Target, a Mob1/phocein family protein from Strongyloidea: MYGVIAEVCTKQSCPTMSGGSKYEYLWQDGAEYKKPTRVAAPDYMMLLMDWIEVRINDENIFPTSTNVPFPKDFRQICKKILTRLFRVFVHVYIHHFDRLVDIGAVCFVP

Starting nanobody, numbered sequentially along the chain: QVQLQESGGGLVQAGGSLRLSCAASGNKRRNRTMGWYRQAPGKEREFVAAILVSESTNYADSVKGRFTISRDNAKNTVYLQMNSLKPEDTAVYYCASLQGRYWGQGTQVTVSS

Co-folded model of the target and the binder:
């Protein structure tokens, strides 16, 4: 899925991470990007995928043992992950809808 | 699994140049966001440079204008060209993913005055 969208979602076609004409999403991770930073949509998506991968593989957030409890802020961490993923979905849905239809990723309800 | 191997470090005089290489092997996650970090003795590891999937780059202020990060996707290799080296650039240089999930073993760069 991501690789197919990467053919149409480029630095040239999507120089910012946007959700329609009203929303621009800035990247910030507290590390390499301490301040909110404008990045192209494909860069945002890859930064986000890397960011999520680290967290889903962190046993202190997503335990693999029944003896390890979830952290007290587990729900807030999940909300942040889902909120950032939602930004990706919004961008793709608004700006690359034709591609989603072409690959069969979207079911139309007329 | 991604394995990262740095090379190109060594001893160089102040004002000199070195080119570091980072070869990636294993996992199919080519064209990932990659970066260079460094750690001097007694200091915390610090960010040096990053290259994004779009080929956009980001540099620490201390190296802007002197260091250039680049990538050869065919060779699955990331480079750091270091020019106008200073003694304060002396450190172990690490290639890594930007979130720090994958790290190389490091290559020593020593800049003599």
């Amino acid at each position: 899925m991501y690789g197919v969208i990467a053919e149409v979602c480029t630095k040239q076609s999507c120089p910012t991470m946007s959700g329609g004409s009203k929303y621009e999403y800035l990247w910030q991770d507290g590390a390499e990007y301490k301040k909110p930073t404008r990045v192209a949509a494909p860069d945002y998506m890859m930064l986000l995928m890397d960011w999520i991968e680290v967290r889903i593989n962190d046993e202190n957030i997503f335990p693999t043992s029944t003896n390890v409890p979830f952290p007290k802020d587990f729900r807030q961490i999940c909300k942040k992950i889902l909120t950032r993923l939602f930004r990706v979905f919004v961008h793709v849905y608004i700006h690359h809808f034709d591609r989603l239809v072409d690959i069969g990723a979207v079911c139309f309800v007329p | 699994q991604v394995q990262l191997q740095e090379s190109g470090g060594g001893l160089v005089q102040a004002g000199g140049s070195l080119r570091l290489s980072c070869a990636a092997s294993g996992n199919k996650r080519r064209n990932r966001t990659m970066g260079w970090y460094r750690q001097a003795p007694g200091k915390e590891r610090e960010f040096v440079a990053a290259i994004l999937v779009s080929e956009s780059t980001n540099y620490a202020d201390s190296v802007k204008g002197r260091f250039t990060i680049s990538r050869d996707n065919a060779k699955n290799t990331v480079y750091l060209q270091m020019n106008s080296l200073k003694p304060e650039d002396t450190a172990v240089y690490y290639c890594a993913s930007l979130q720090g999930r994958y790290w190389g073993q490091g290559t020593q760069v020593t800049v003599s005055s």

All structures and binding outcomes below were computed, and none was measured.

## Mutant 1

Together, T33G in CDR1 and S54I and S56D in CDR2 rendered the binder far less potent at binding the target in the prediction. No reliable pose emerged. In the starting design, which served as the template, T33 had hydrogen-bonded to target D50, S54 to target D43 and S56 to target K11. All three hydroxyls were removed, which may have left this charged surface short of partners.

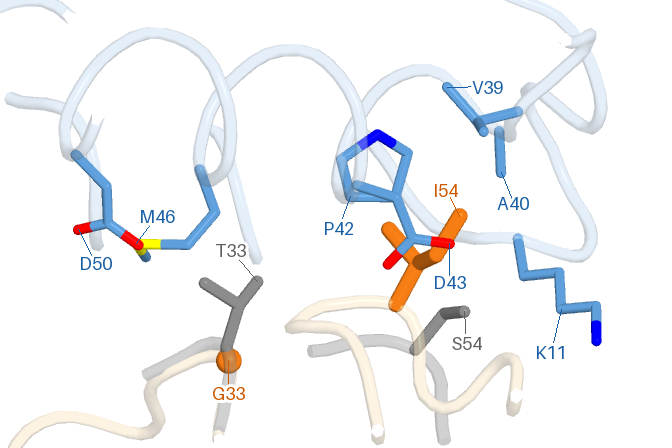
Binder S54I and T33G overlaid on the template's pose near target K11, D43 and D50, with old side chains gray, new ones orange and target residues blue. Each close-up shows one of several predicted models, with close polar atoms joined by dashes; a bond that most other predictions lack is treated as absent in the text.

## Mutant 2

All told, the CDR2 variant L52Y/N58L was predicted to bind the target much more weakly. Its placement was uncertain. L52 had rested against target D43 and L47, and N58 had hydrogen-bonded to the backbone of target E32. Tyrosine may have been too bulky for the first site, and a leucine side chain cannot supply the second interaction.

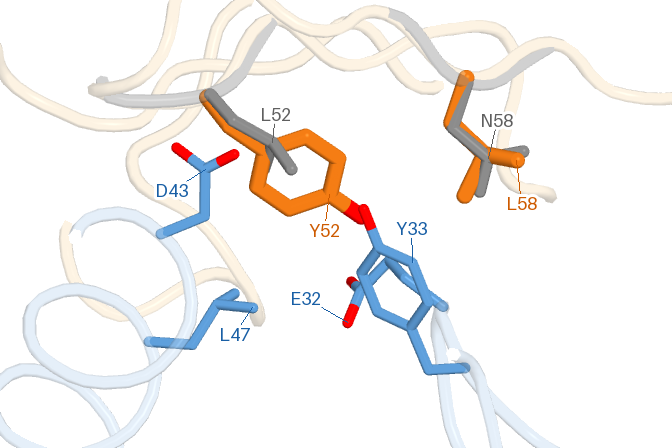
L52Y and N58L overlaid on the template's pose beside target E32, Y33, D43 and L47.

## Mutant 3

Binding was modelled for the CDR3 variant R101P/Y102W, and the result was a large loss relative to the template. It could not be docked with confidence. R101 had formed a salt bridge with target E53 and lain against N57, whereas Y102 had only grazed E53. Proline removed the charge and restricts the backbone, so it may have distorted the loop.

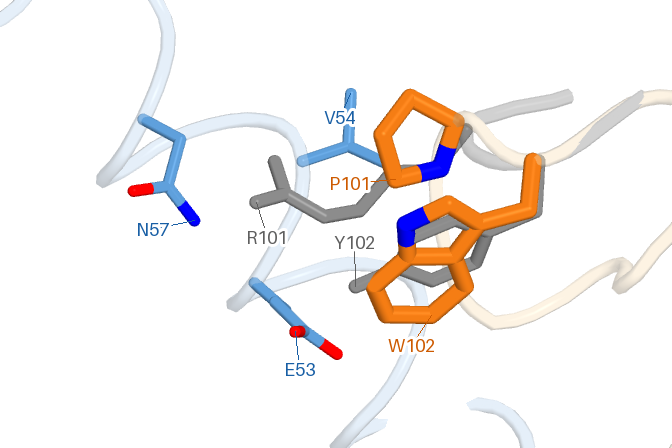
R101P and Y102W overlaid on the template's pose near target E53, V54 and N57.

## Mutant 4

The T33D/N58S/L98S change, spanning all three CDRs, hurt predicted binding severely. The model settled on no trustworthy arrangement. Aspartate put a negative charge where T33 had bonded to target D50, plausibly causing repulsion. The two serines shortened side chains that had met target E32, N58 through a hydrogen bond and L98 through packing.

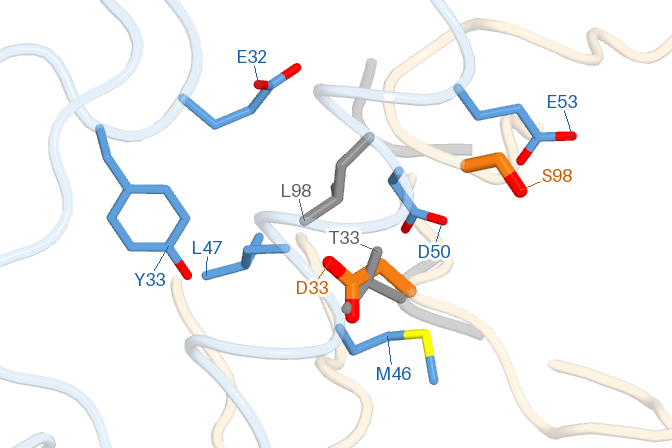
T33D and L98S overlaid on the template's pose near target E32, L47 and D50.

## Mutant 5

L52P, S54D and N58E left the binder far less potent in the computed comparison. Again the pose was unresolved. S54 and N58 had bonded to target D43 and the E32 backbone, so both new carboxylates probably faced acidic neighbors. Proline also removed the leucine that had covered target L47 and may have bent CDR2.

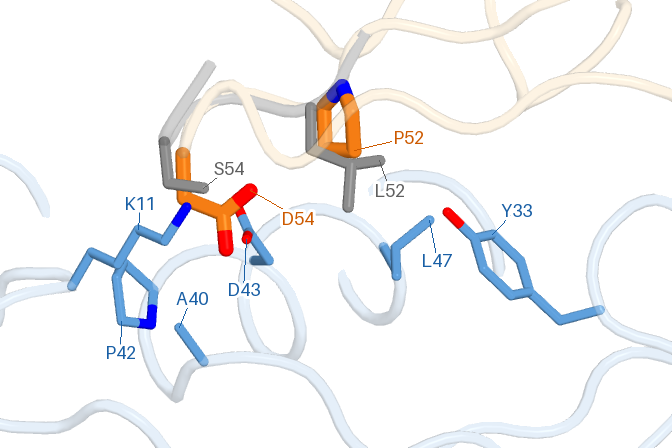
S54D and L52P overlaid on the template's pose near target K11, D43 and L47.

## Mutant 6

Overall, the T33I/L98Y/Q99N variant was predicted to bind the target more strongly. I33 exchanged the hydrogen bond to target D50 for packing against E32, L47 and D50. Y98 left the leucine's contact with target E32 to lie against E53 and V54, hydrogen-bonding to E53. N99 kept a bond to target D29 and added one to R55, but gave up the glutamine's packing on D50, W51 and V54.

In the framework, binder D61 gained a salt bridge with target K35. Better coverage of the target's nonpolar helical residues may explain the improvement, although no replacement was tested alone. This mutant became the template.

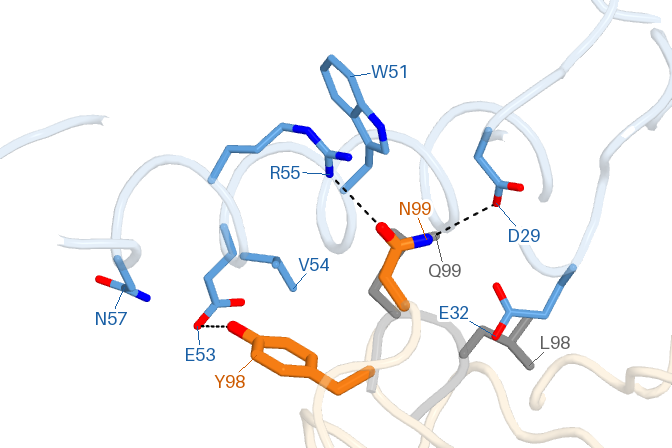
Q99N and L98Y among target D29, E53, V54 and R55.

## Mutant 7

For the R30S/S56L/N99Q variant, the modelled result was a gain in binding over the template. S30 lost a salt bridge that R30 had been making with target E53. L56 traded hydrogen bonds to target K11 and D43 for packing on V39 and D43. The restored Q99 bonded to target R55, E32 and the D29 backbone, and reached V54 again.

Binder I33 and L52 both picked up target M46, while Y98 shifted from target E53 to a hydrogen bond with W27. The added nonpolar contact plausibly outweighed the lost polar pairs. All three replacements were carried into the new template.

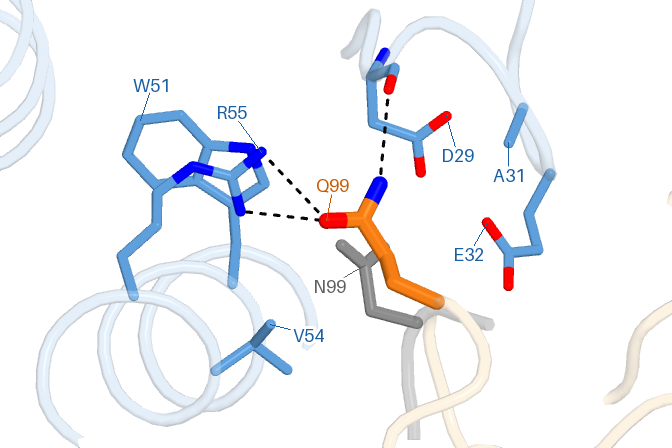
N99Q near target D29, E32, V54 and R55.

## Mutant 8

The I33N/N58Y/Q99R change was computed to hurt binding greatly. No dependable complex was obtained. Asparagine placed a polar group where I33 had covered target M46 and L47, and tyrosine displaced the amide that had bonded to the target E32 backbone. Arginine may also have been repelled by target R55, a hydrogen-bond partner of Q99.

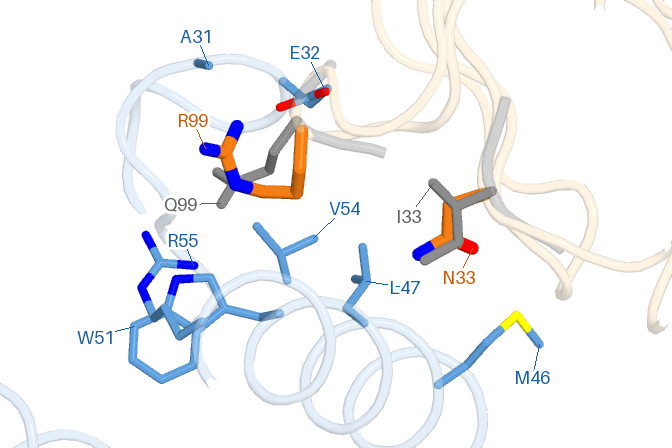
Q99R and I33N overlaid on the template's pose near target E32, M46, L47 and R55.

## Mutant 9

R29Y and N58K rendered the binder much less potent, as predicted. Its position on the target was left in doubt. R29 had paired with target E53, and N58 had touched target Y33 besides bonding to the E32 backbone. Lysine might seem suited to an acidic loop, but a backbone hydrogen bond depends on reach and geometry, which asparagine may have matched better.

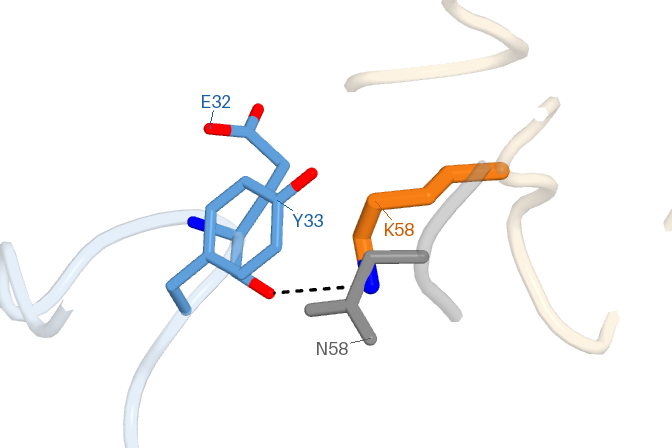
N58K beside target E32 and Y33.

## Mutant 10

On balance, the L52I/S54V variant was expected to bind far more weakly. L52 had spanned target D43, M46 and L47, whereas I52 retained only L47. V54, similar in size to serine but lacking its hydroxyl, lost the hydrogen bond to target D43 and made no lasting contact. Binder I33 also let go of target M46, suggesting that these modest replacements had loosened the fit along the helix.

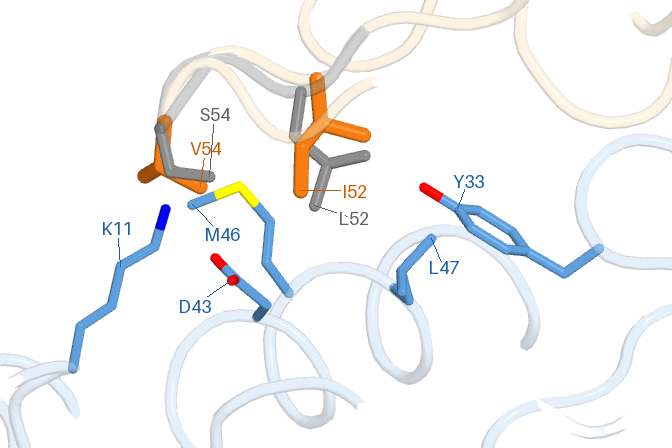
L52I and S54V near target D43, M46 and L47.

## Mutant 11

When binding was computed for the L52I/L56I/R101M variant, the result was a steep loss relative to the template. This time I52 touched target Y33, M46 and L47, but again missed D43. I56 scarcely reached the target, where leucine had packed on V39 and D43. M101 lay along target E53, V54 and N57 without the arginine's salt bridge. Isoleucine branches closer to the backbone than leucine, and that shape may have suited CDR2 poorly.

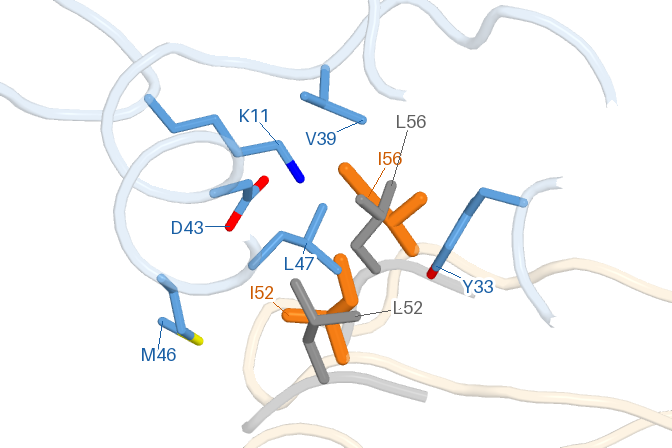
L52I and L56I near target Y33, V39, D43, M46 and L47.

## Mutant 12

The R29E/L56Y/R101K change was highly detrimental to predicted binding. Charge reversal at binder position 29 removed a salt bridge with target E53 and left glutamate at the edge of D50, a potentially repulsive pairing. Y56 kept target V39 and bonded to the R38 backbone, but lost D43. K101 preserved the arginine's salt bridge to target E53, though not its packing.

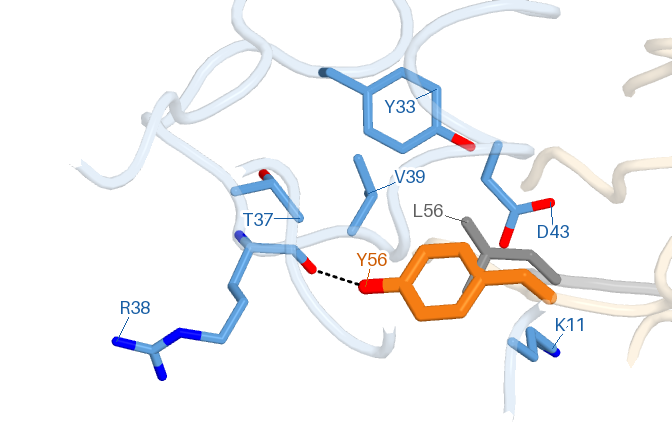
L56Y near target R38, V39 and D43.

## Mutant 13

N31L and R101K made the binder more potent at binding the target in the model. Neither asparagine nor leucine at CDR1 position 31 made a persistent target contact. K101 stayed against target V54 but lost the arginine's contacts with E53, including the salt bridge, while binder Q99 gained a hydrogen bond to target E32. These contacts did not clearly explain the gain. Both replacements entered the template.

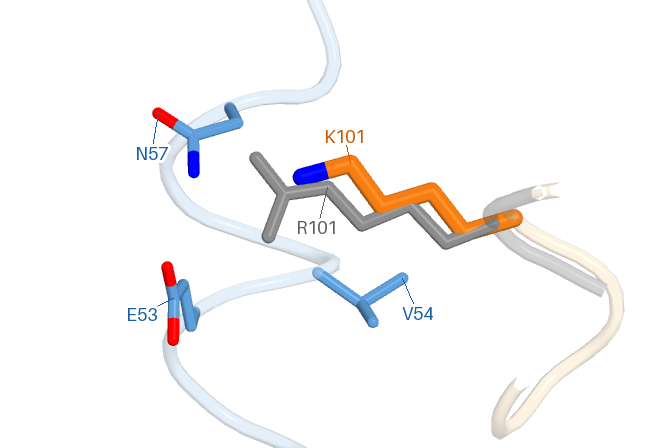
R101K near target E53, V54 and N57.

## Mutant 14

Taken as a whole, the I33Y/L56T variant was predicted to bind much more weakly. Binder Y33 touched only target E32, abandoning the isoleucine's seat on M46, L47 and D50. T56 hydrogen-bonded to target K11 and D43, as serine once had, but no longer covered V39. Binder K101 gained a salt bridge with target E53, yet the new polar pairs apparently did not make up for the lost packing.

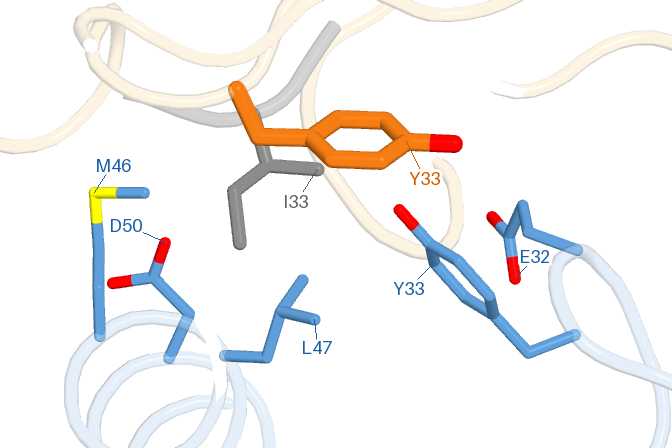
I33Y near target E32, M46, L47 and D50.

## Mutant 15

The R29G/Y98R/G100H variant showed a large loss in modelled binding relative to the template. R29 had by then been only brushing target D50, so glycine removed little direct contact. H100 added packing on target A31.

Y98 had hydrogen-bonded to target W27 and D29 and packed against D29, E32, L47, D50 and W51. R98 instead formed salt bridges with target D50 and E53, and neighboring binder Q99 lost its bonds to target E32. Charge complementarity seemed a poor substitute for the ring's broad fit.

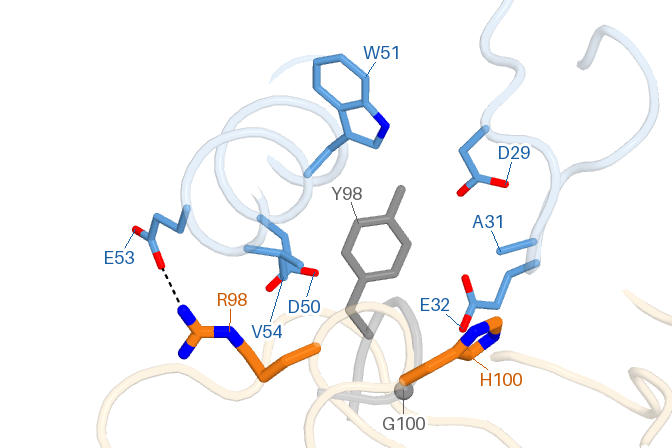
Y98R and G100H near target A31, D50, W51 and E53.

## Mutant 16

The I33L/L56F change hurt computed binding substantially. L33 kept target L47 but moved from M46 and D50 toward E32 and Y33. F56 kept target V39 but exchanged D43 for Y33 and T37. Binder L52 also lost target M46, and binder Y98 its bond to target W27. Both new residues were hydrophobic, so shape probably mattered, with contacts drifting from the target's helix toward its loop.

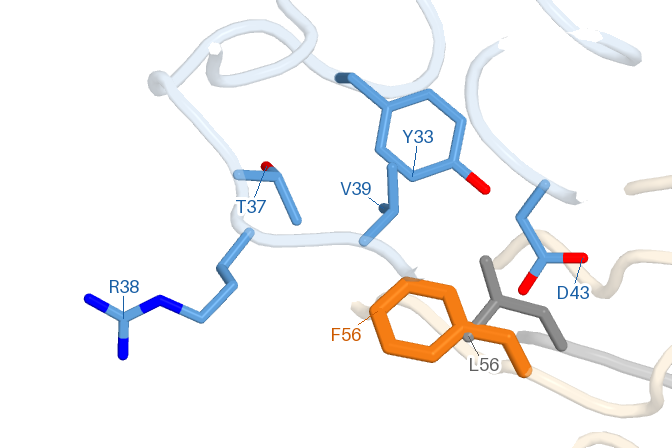
L56F near target Y33, T37, V39 and D43.

## Mutant 17

I33S, A50H and Y98I were predicted to render the binder less potent. In CDR2, H50 kept the alanine's contact with target E32 and added packing and a hydrogen bond with target Y33. However, S33 and I98 only skimmed the target, leaving the contacts with L47 that both predecessors had made unfilled. Binder Q99 also lost target E32 and V54. The smaller side chains at positions 33 and 98 probably cost more than histidine added.

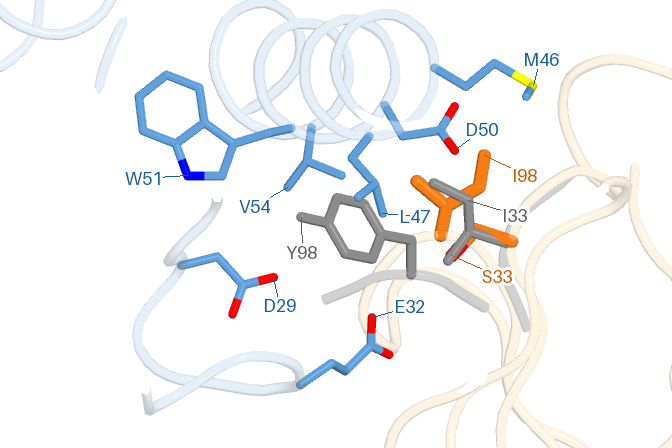
Y98I and I33S near target M46, L47, D50 and W51.

## Mutant 18

All told, the E55G/L56S/Y98L variant bound more weakly in the prediction. E55 had made no stable contact, and G55 merely grazed target K11. S56 recovered hydrogen bonds to target K11 and D43 at the expense of V39. L98 packed on target D50, E53 and V54 but could not reproduce the tyrosine's bonds to W27 and D29, and binder Q99 again lost target E32. The two returns to starting residues plausibly undid earlier gains.

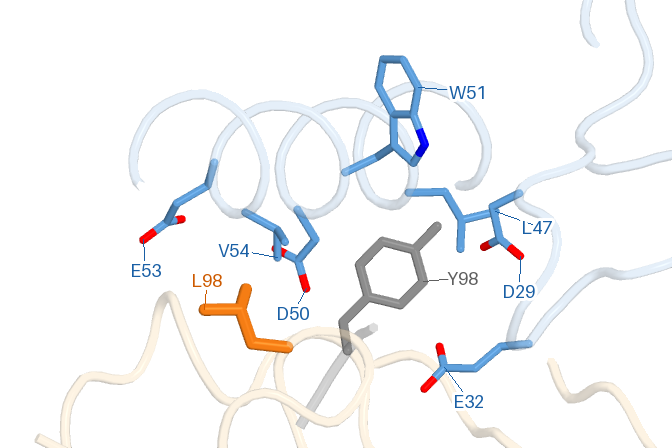
Y98L near target D29, D50, W51, E53 and V54.

## Final design and target preferences

Mutant 13 was the best design overall, with a confidently modelled interface and far stronger predicted binding than the starting nanobody. It carried R30S, N31L, T33I, S56L, L98Y and R101K.

Final sequence: QVQLQESGGGLVQAGGSLRLSCAASGNKRSLRIMGWYRQAPGKEREFVAAILVSELTNYADSVKGRFTISRDNAKNTVYLQMNSLKPEDTAVYYCASYQGKYWGQGTQVTVSS

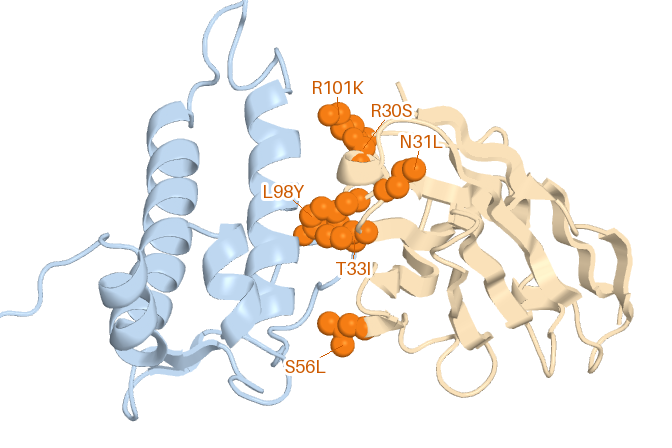
The final complex, with the target pale blue, the binder pale orange and side chains that differ from the start as orange spheres.

Because replacements always came in groups, the preferences at single positions remain inferences. The predictions favored closely fitted aliphatic side chains on the nonpolar patches of this acidic site: binder I33 and L52 over target M46 and L47, and binder L56 over target V39 and D43. In CDR3 they favored tyrosine at position 98, with its ring against target L47 and W51 and hydrogen bonds to W27 and D29, beside a Q99 that linked target E32 and R55.

Small, neutral hydrogen-bonding residues were favored at binder S54, facing target D43, and N58, facing the target E32 backbone; every mutant that altered either fared far worse. Binder R32 and D61 supplied salt bridges to target D50 and K35, although neither was varied, whereas a bridge from position 101 to target E53 appeared dispensable.

The predictions argued against carboxylates facing the target's acidic residues, prolines in the contact loops, aromatic rings at binder positions 33, 52 and 56, and even leucine–isoleucine swaps at those three sites. Mutants that gave up the established packing for extra hydrogen bonds or salt bridges were consistently predicted to bind more weakly.